The target is a DUF493 domain-containing protein from Cytophagales: MKEKFNEAAFKERLEAQTSFPTLYPFKFIVPKKSLAELKALFPNRQLVFKDSSKGNYTSVSFQLMVPNSERILEVYRKAATVEGLIAL

Our starting binder is a nanobody, numbered sequentially along its chain: QVQLVESGGGLVQAGGSLRLSCAASGFTYPISLMRWYRQAPGKEREWVAAILTSDGTPYYADSVKGRFTISRDNAKNTVYLQMNSLKPEDTAVYYCNVQVFPNPYTPTDYWGQGTQVTVSA

However plausible they look, all the structures and binding effects here are computed predictions, not measurements.

## Step 1

We begin in the binder's CDR3 loop with p.Gln99Arg/p.Thr108Tyr, which is predicted to weaken binding. Gln99 hydrogen-bonds to target Thr22 and the backbone of Leu23, while Thr108 has no lasting contact. The variant cannot be placed reliably. Arginine may be too long for glutamine's bonds, but we cannot separate the two substitutions, and neither is kept.

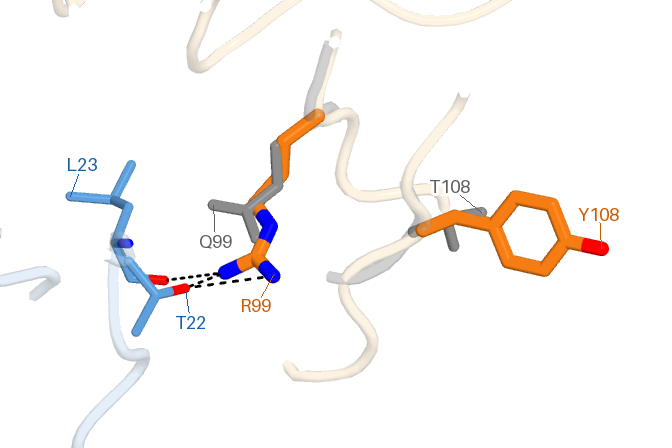
Here is p.Gln99Arg/p.Thr108Tyr, with old side chains gray, new ones orange, and target Thr22 and Leu23 blue. In every panel, a dashed line is a polar contact in that particular model; the text goes by what most predictions agree on, which may be fewer bonds.

## Step 2

Again from the start, p.Thr57Ser/p.Gln99Pro/p.Tyr105Thr is predicted to destabilize the complex. No dependable binding arrangement emerges. Binder Thr57, in CDR2, has no regular partner, whereas Tyr105 engages target Lys27. Proline cannot reproduce Gln99's hydrogen bonds and restricts the backbone, making it a reasonable suspect.

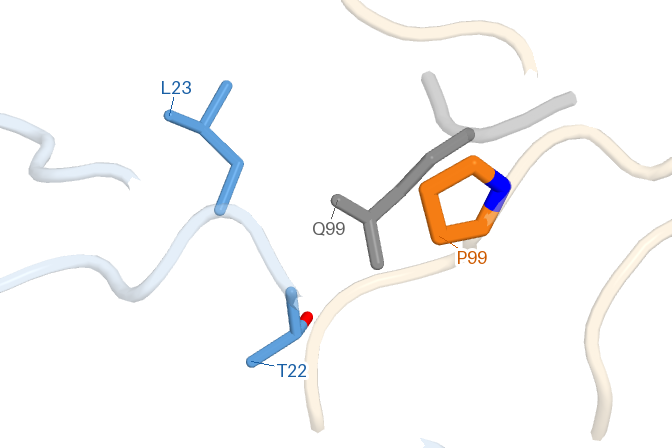
The p.Gln99Pro substitution is overlaid on the earlier pose, beside target Thr22 and Leu23.

## Step 3

With p.Tyr105Thr/p.Pro107Thr in CDR3, the modelled interaction gets stronger. Position 105 loses its hydrogen bond to target Lys27 but still rests against it. Thr107 settles against target Pro25, which the old proline only grazed. That closer fit, or a more flexible loop, may outweigh the lost bond. Both substitutions enter the running best.

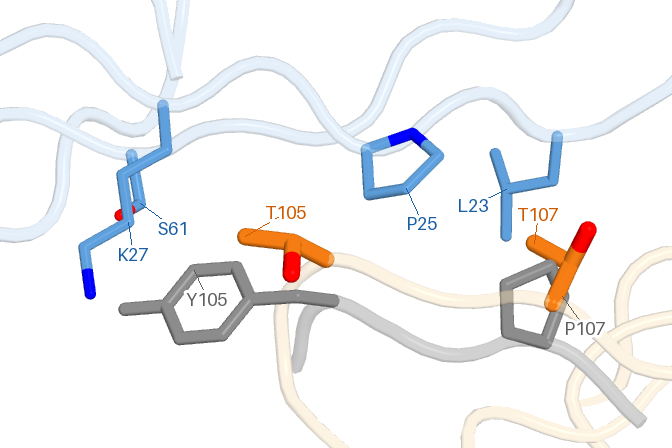
We see p.Tyr105Thr/p.Pro107Thr with target Leu23, Pro25, Lys27 and Ser61.

## Step 4

In CDR1, p.Arg35Tyr is predicted to weaken binding greatly. Arginine hydrogen-bonds to the backbone of Ser19 and Pro21 in a target loop; with tyrosine, the binder's placement becomes uncertain. A rigid ring with one hydroxyl probably cannot replace a flexible, charged donor here. We keep arginine.

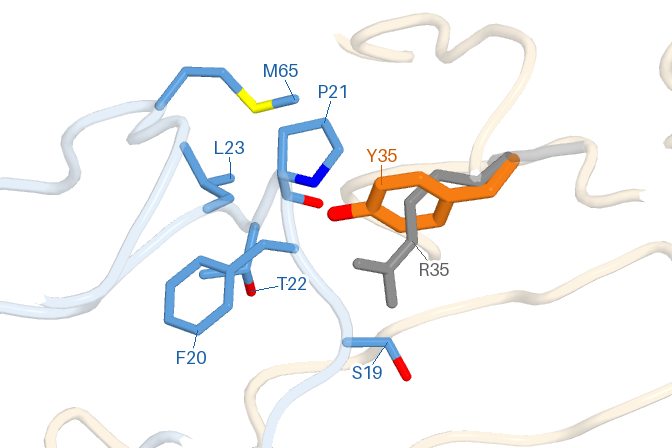
Superimposed on the earlier pose, p.Arg35Tyr appears with target Ser19 through Leu23 and Met65.

## Step 5

Back in CDR3, the p.Asp109Leu variant is predicted to bind far more weakly. Aspartate only brushes target Ser19, yet leucine leaves no convincing complex. So light a contact hardly explains the loss, though the position may need a polar or acidic group. Leucine is dropped.

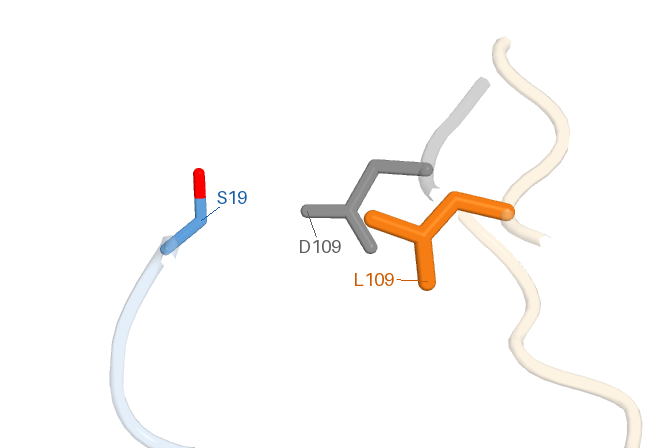
This view shows p.Asp109Leu and target Ser19.

## Step 6

The CDR2 substitution p.Tyr59Ile is predicted to destabilize the complex. Both side chains lie against Met65, on a target strand. Methionine often associates well with aromatic faces, so a flat ring may suit it better than branched isoleucine. Tyrosine stays.

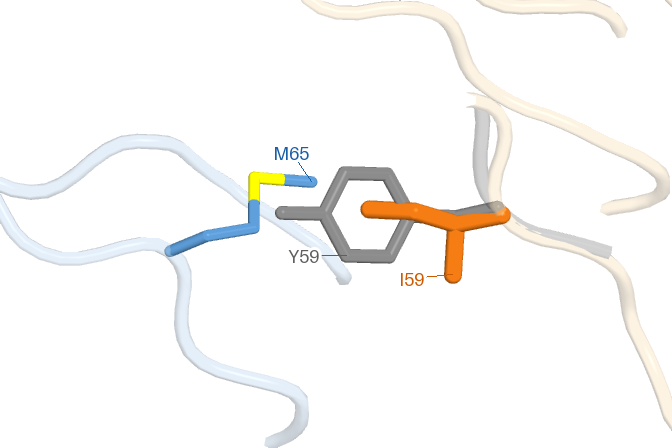
Target Met65 is drawn beside p.Tyr59Ile.

## Step 7

Combining p.Leu52Glu/p.Thr105Trp/p.Asp109Glu leaves predicted binding about the same. In CDR2, leucine's packing against target Leu23 gives way to glutamate's glancing contacts with Leu23 and Met65. Trp105 leans on target Lys27, as threonine does, and Glu109 gains hydrogen bonds to target Ser19. A loss and a gain may be cancelling. The running best is unchanged.

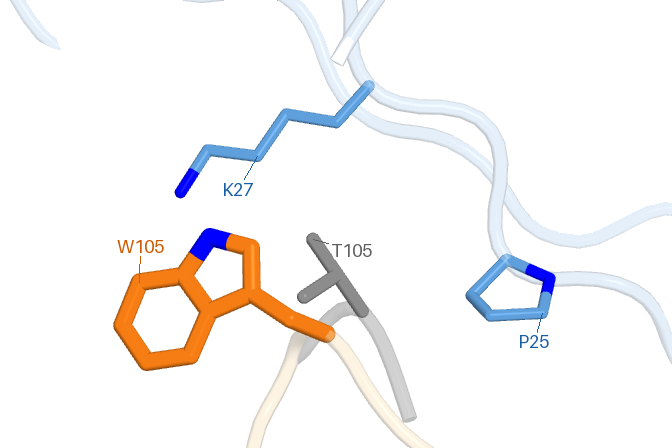
Here p.Thr105Trp is shown with target Pro25 and Lys27.

## Step 8

When p.Phe101Trp enlarges a CDR3 ring, the modelled interaction gets weaker. Either ring covers target Leu23, Pro25 and Gln63. But look elsewhere: binder Tyr37 stops packing against target Ser19, and binder Gln99 loses its bond to the Leu23 backbone. The extra bulk may shift the interface, and we retain phenylalanine.

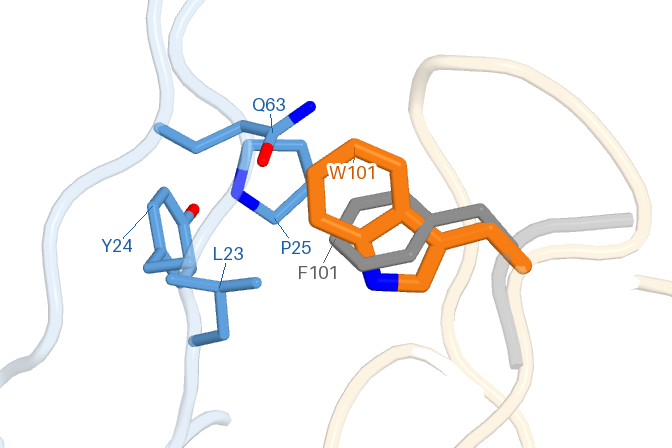
Target Leu23, Tyr24, Pro25 and Gln63 accompany p.Phe101Trp.

## Step 9

Across CDR1 and CDR2, p.Arg35Lys/p.Leu52Ile/p.Pro58Thr is predicted to stabilize the complex. Lysine preserves the bonds to the target backbone at Ser19 and Pro21, isoleucine still meets target Leu23, and position 58 remains without a consistent partner. Meanwhile, framework Tyr37 trades packing against Ser19 for a hydrogen bond to its backbone. That may explain the gain, although no single substitution can claim it. All three carry forward.

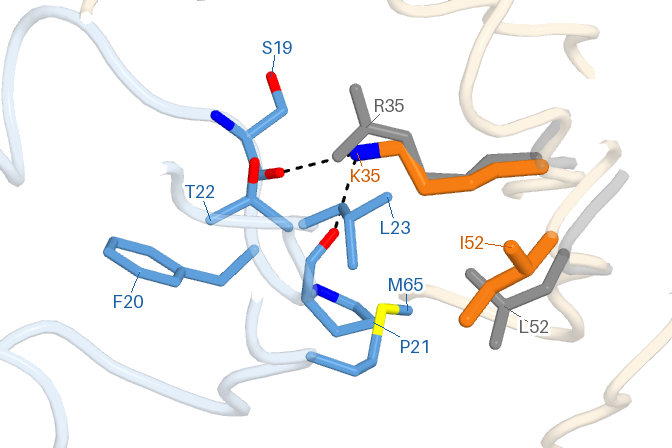
We see p.Arg35Lys/p.Leu52Ile alongside target Ser19 through Leu23 and Met65.

## Step 10

Next comes p.Tyr59Leu/p.Asn97Arg/p.Pro104Ser, predicted to weaken binding sharply. The ring against target Met65 is removed, while CDR3 residues Asn97 and Pro104, which skim target Ser19 and Pro25 respectively, become longer and more flexible in turn. No trustworthy arrangement results. Losing the ring or crowding by arginine could contribute, and we set the trio aside.

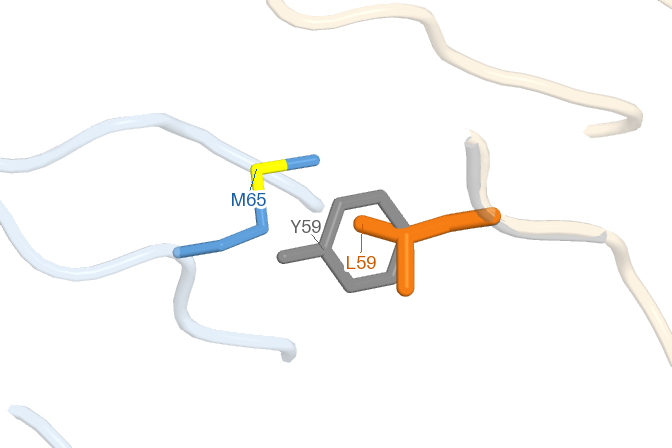
Laid over the earlier pose, p.Tyr59Leu appears with target Met65.

## Step 11

In CDR1, p.Leu33Ile is predicted to destabilize the complex severely. Leucine nestles against target Thr22 and Met65, whereas its isomer leaves the binder without a clear seat. Branching closer to the backbone may spoil the fit, suggesting that shape matters as well as hydrophobicity. Leu33 remains.

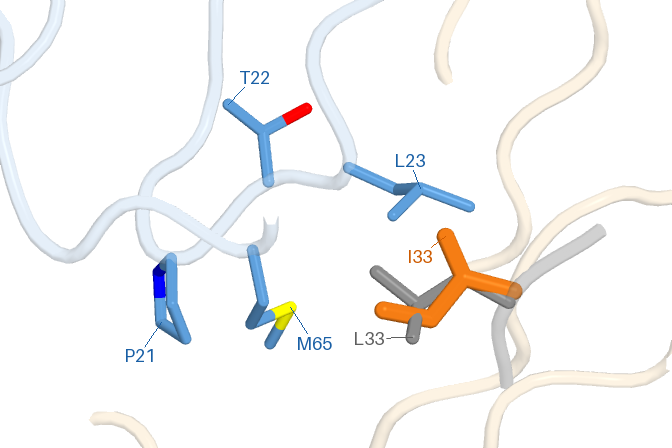
This is p.Leu33Ile with target Pro21, Thr22, Leu23 and Met65.

## Step 12

The modelled interaction gets much weaker with p.Leu33Asn/p.Lys35Ile/p.Phe101Lys. Leu33 and Phe101, which pack against the target's strands, turn polar, while position 35 loses its donor to the target backbone. Any of these could explain why the variant has no reliable orientation. None is kept.

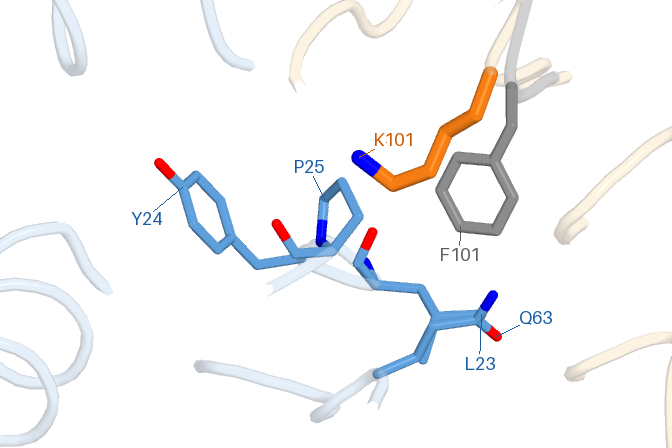
On the earlier pose, p.Phe101Lys is overlaid near target Leu23, Tyr24, Pro25 and Gln63.

## Step 13

Removing a hydroxyl through p.Tyr59Phe makes little difference to predicted binding. Phenylalanine lies against target Met65 just as tyrosine does. Recall isoleucine at this position: together, the results suggest that the ring matters and the hydroxyl is dispensable. The running best keeps tyrosine.

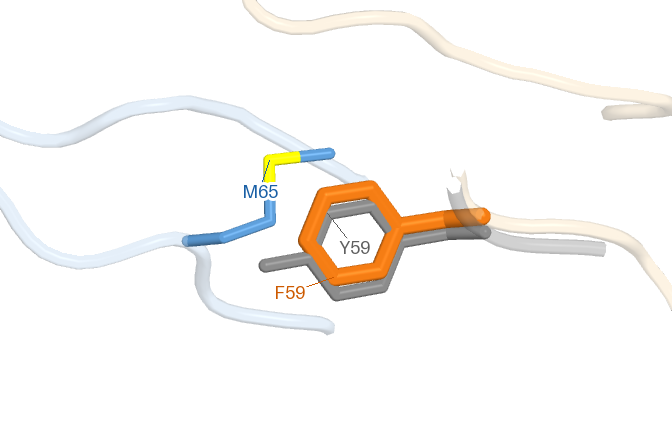
Here p.Tyr59Phe appears beside target Met65.

## Step 14

The CDR3 variant p.Asn97Thr/p.Thr106Asn is predicted to bind much more weakly. Position 97 loses its faint contact with target Ser19, and framework Trp111 stops packing there too. Position 106 grazes target Pro25 either way. Perhaps Asn97 supports the binder's surface around Ser19, but it is never changed alone. We discard both substitutions.

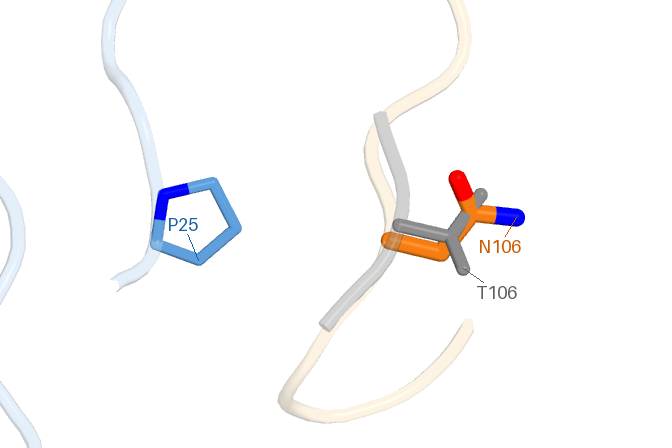
Target Pro25 is shown with p.Thr106Asn.

## Step 15

Now take p.Leu33Phe/p.Lys35Pro in CDR1, which is predicted to destabilize the complex greatly. The new contacts cannot be assigned with confidence. Phenylalanine may crowd leucine's place against target Thr22 and Met65, and proline cannot donate lysine's hydrogen bonds to the target loop. The running best stands.

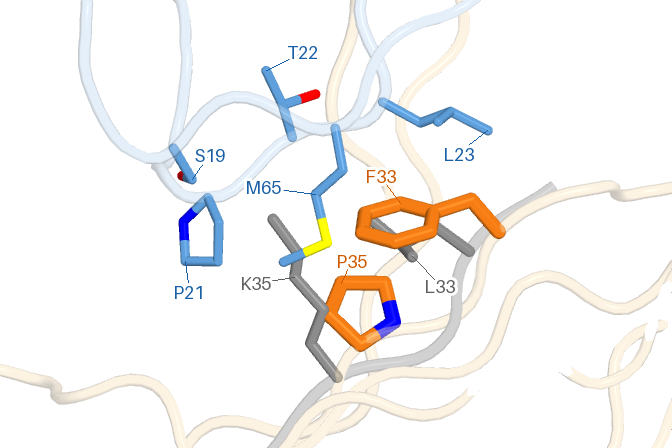
We see p.Leu33Phe/p.Lys35Pro with target Ser19, Pro21, Thr22, Leu23 and Met65.

## Step 16

On its own, p.Asp109Glu is predicted to strengthen binding. Where aspartate scarcely reaches target Ser19, glutamate packs against it and hydrogen-bonds to both its backbone and side chain. Binder Leu33 also gains contact with target Leu23. The extra methylene seems to supply the reach, supporting the idea that other substitutions masked a benefit in step 7. Glu109 joins the running best.

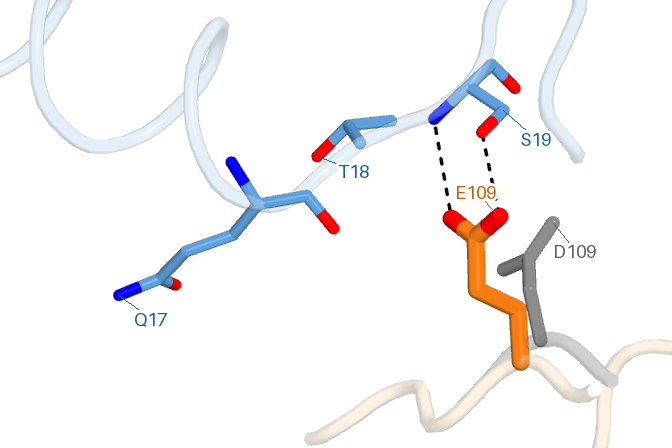
This view shows p.Asp109Glu with target Gln17, Thr18 and Ser19.

## Step 17

With p.Tyr59Arg/p.Asn97Lys/p.Pro104Leu, the nanobody is predicted to bind far more weakly. Positive charges replace the ring on target Met65 and the asparagine beside target Ser19, while leucine replaces a proline lightly touching target Pro25 and Lys27. The resulting placement is too uncertain to identify a cause, and we keep none of them.

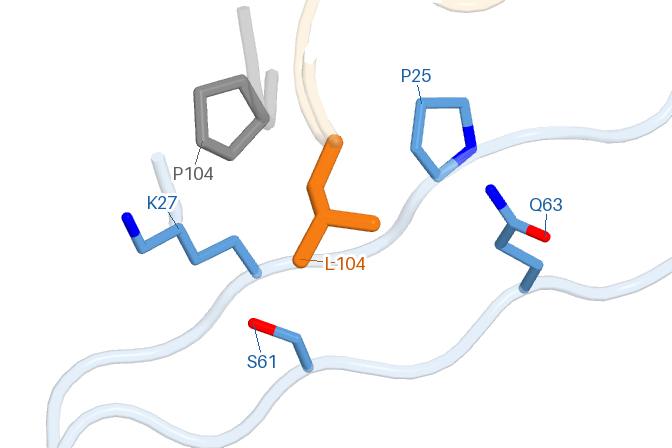
Here is p.Pro104Leu with target Pro25, Lys27, Ser61 and Gln63.

## What this target wants

The overall best comes from step 16 and carries p.Arg35Lys/p.Leu52Ile/p.Pro58Thr/p.Tyr105Thr/p.Pro107Thr/p.Asp109Glu. It is predicted to bind far more tightly than the start, through a confidently modelled interface.

Its sequence is: QVQLVESGGGLVQAGGSLRLSCAASGFTYPISLMKWYRQAPGKEREWVAAIITSDGTTYYADSVKGRFTISRDNAKNTVYLQMNSLKPEDTAVYYCNVQVFPNPTTTTEYWGQGTQVTVSA

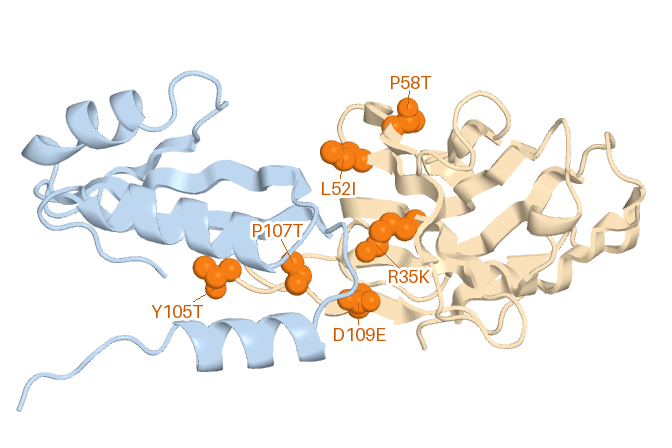
The whole complex shows the target pale blue, the binder pale orange, and side chains differing from the start as orange spheres.

At the target's Ser19 to Pro21 loop, the predictions favor hydrogen-bonding side chains with suitable reach: binder Lys35, Tyr37 and Glu109. Framework Trp47 and Trp111 add packing against Pro21 and Ser19, respectively.

Along the target's strands, they favor closely fitted hydrophobic residues: leucine at binder position 33, isoleucine or leucine at 52, tyrosine or phenylalanine at 59, and phenylalanine at 101. Gln99 adds hydrogen bonds, and the threonines at 105 and 107, favored as a pair, meet target Lys27 and Pro25.

Single substitutions argue against isoleucine at 33 or 59, tyrosine at 35, tryptophan at 101 and leucine at 109. The predictions also favor leaving Asn97 and Gln99 alone, although that evidence comes only from combined substitutions.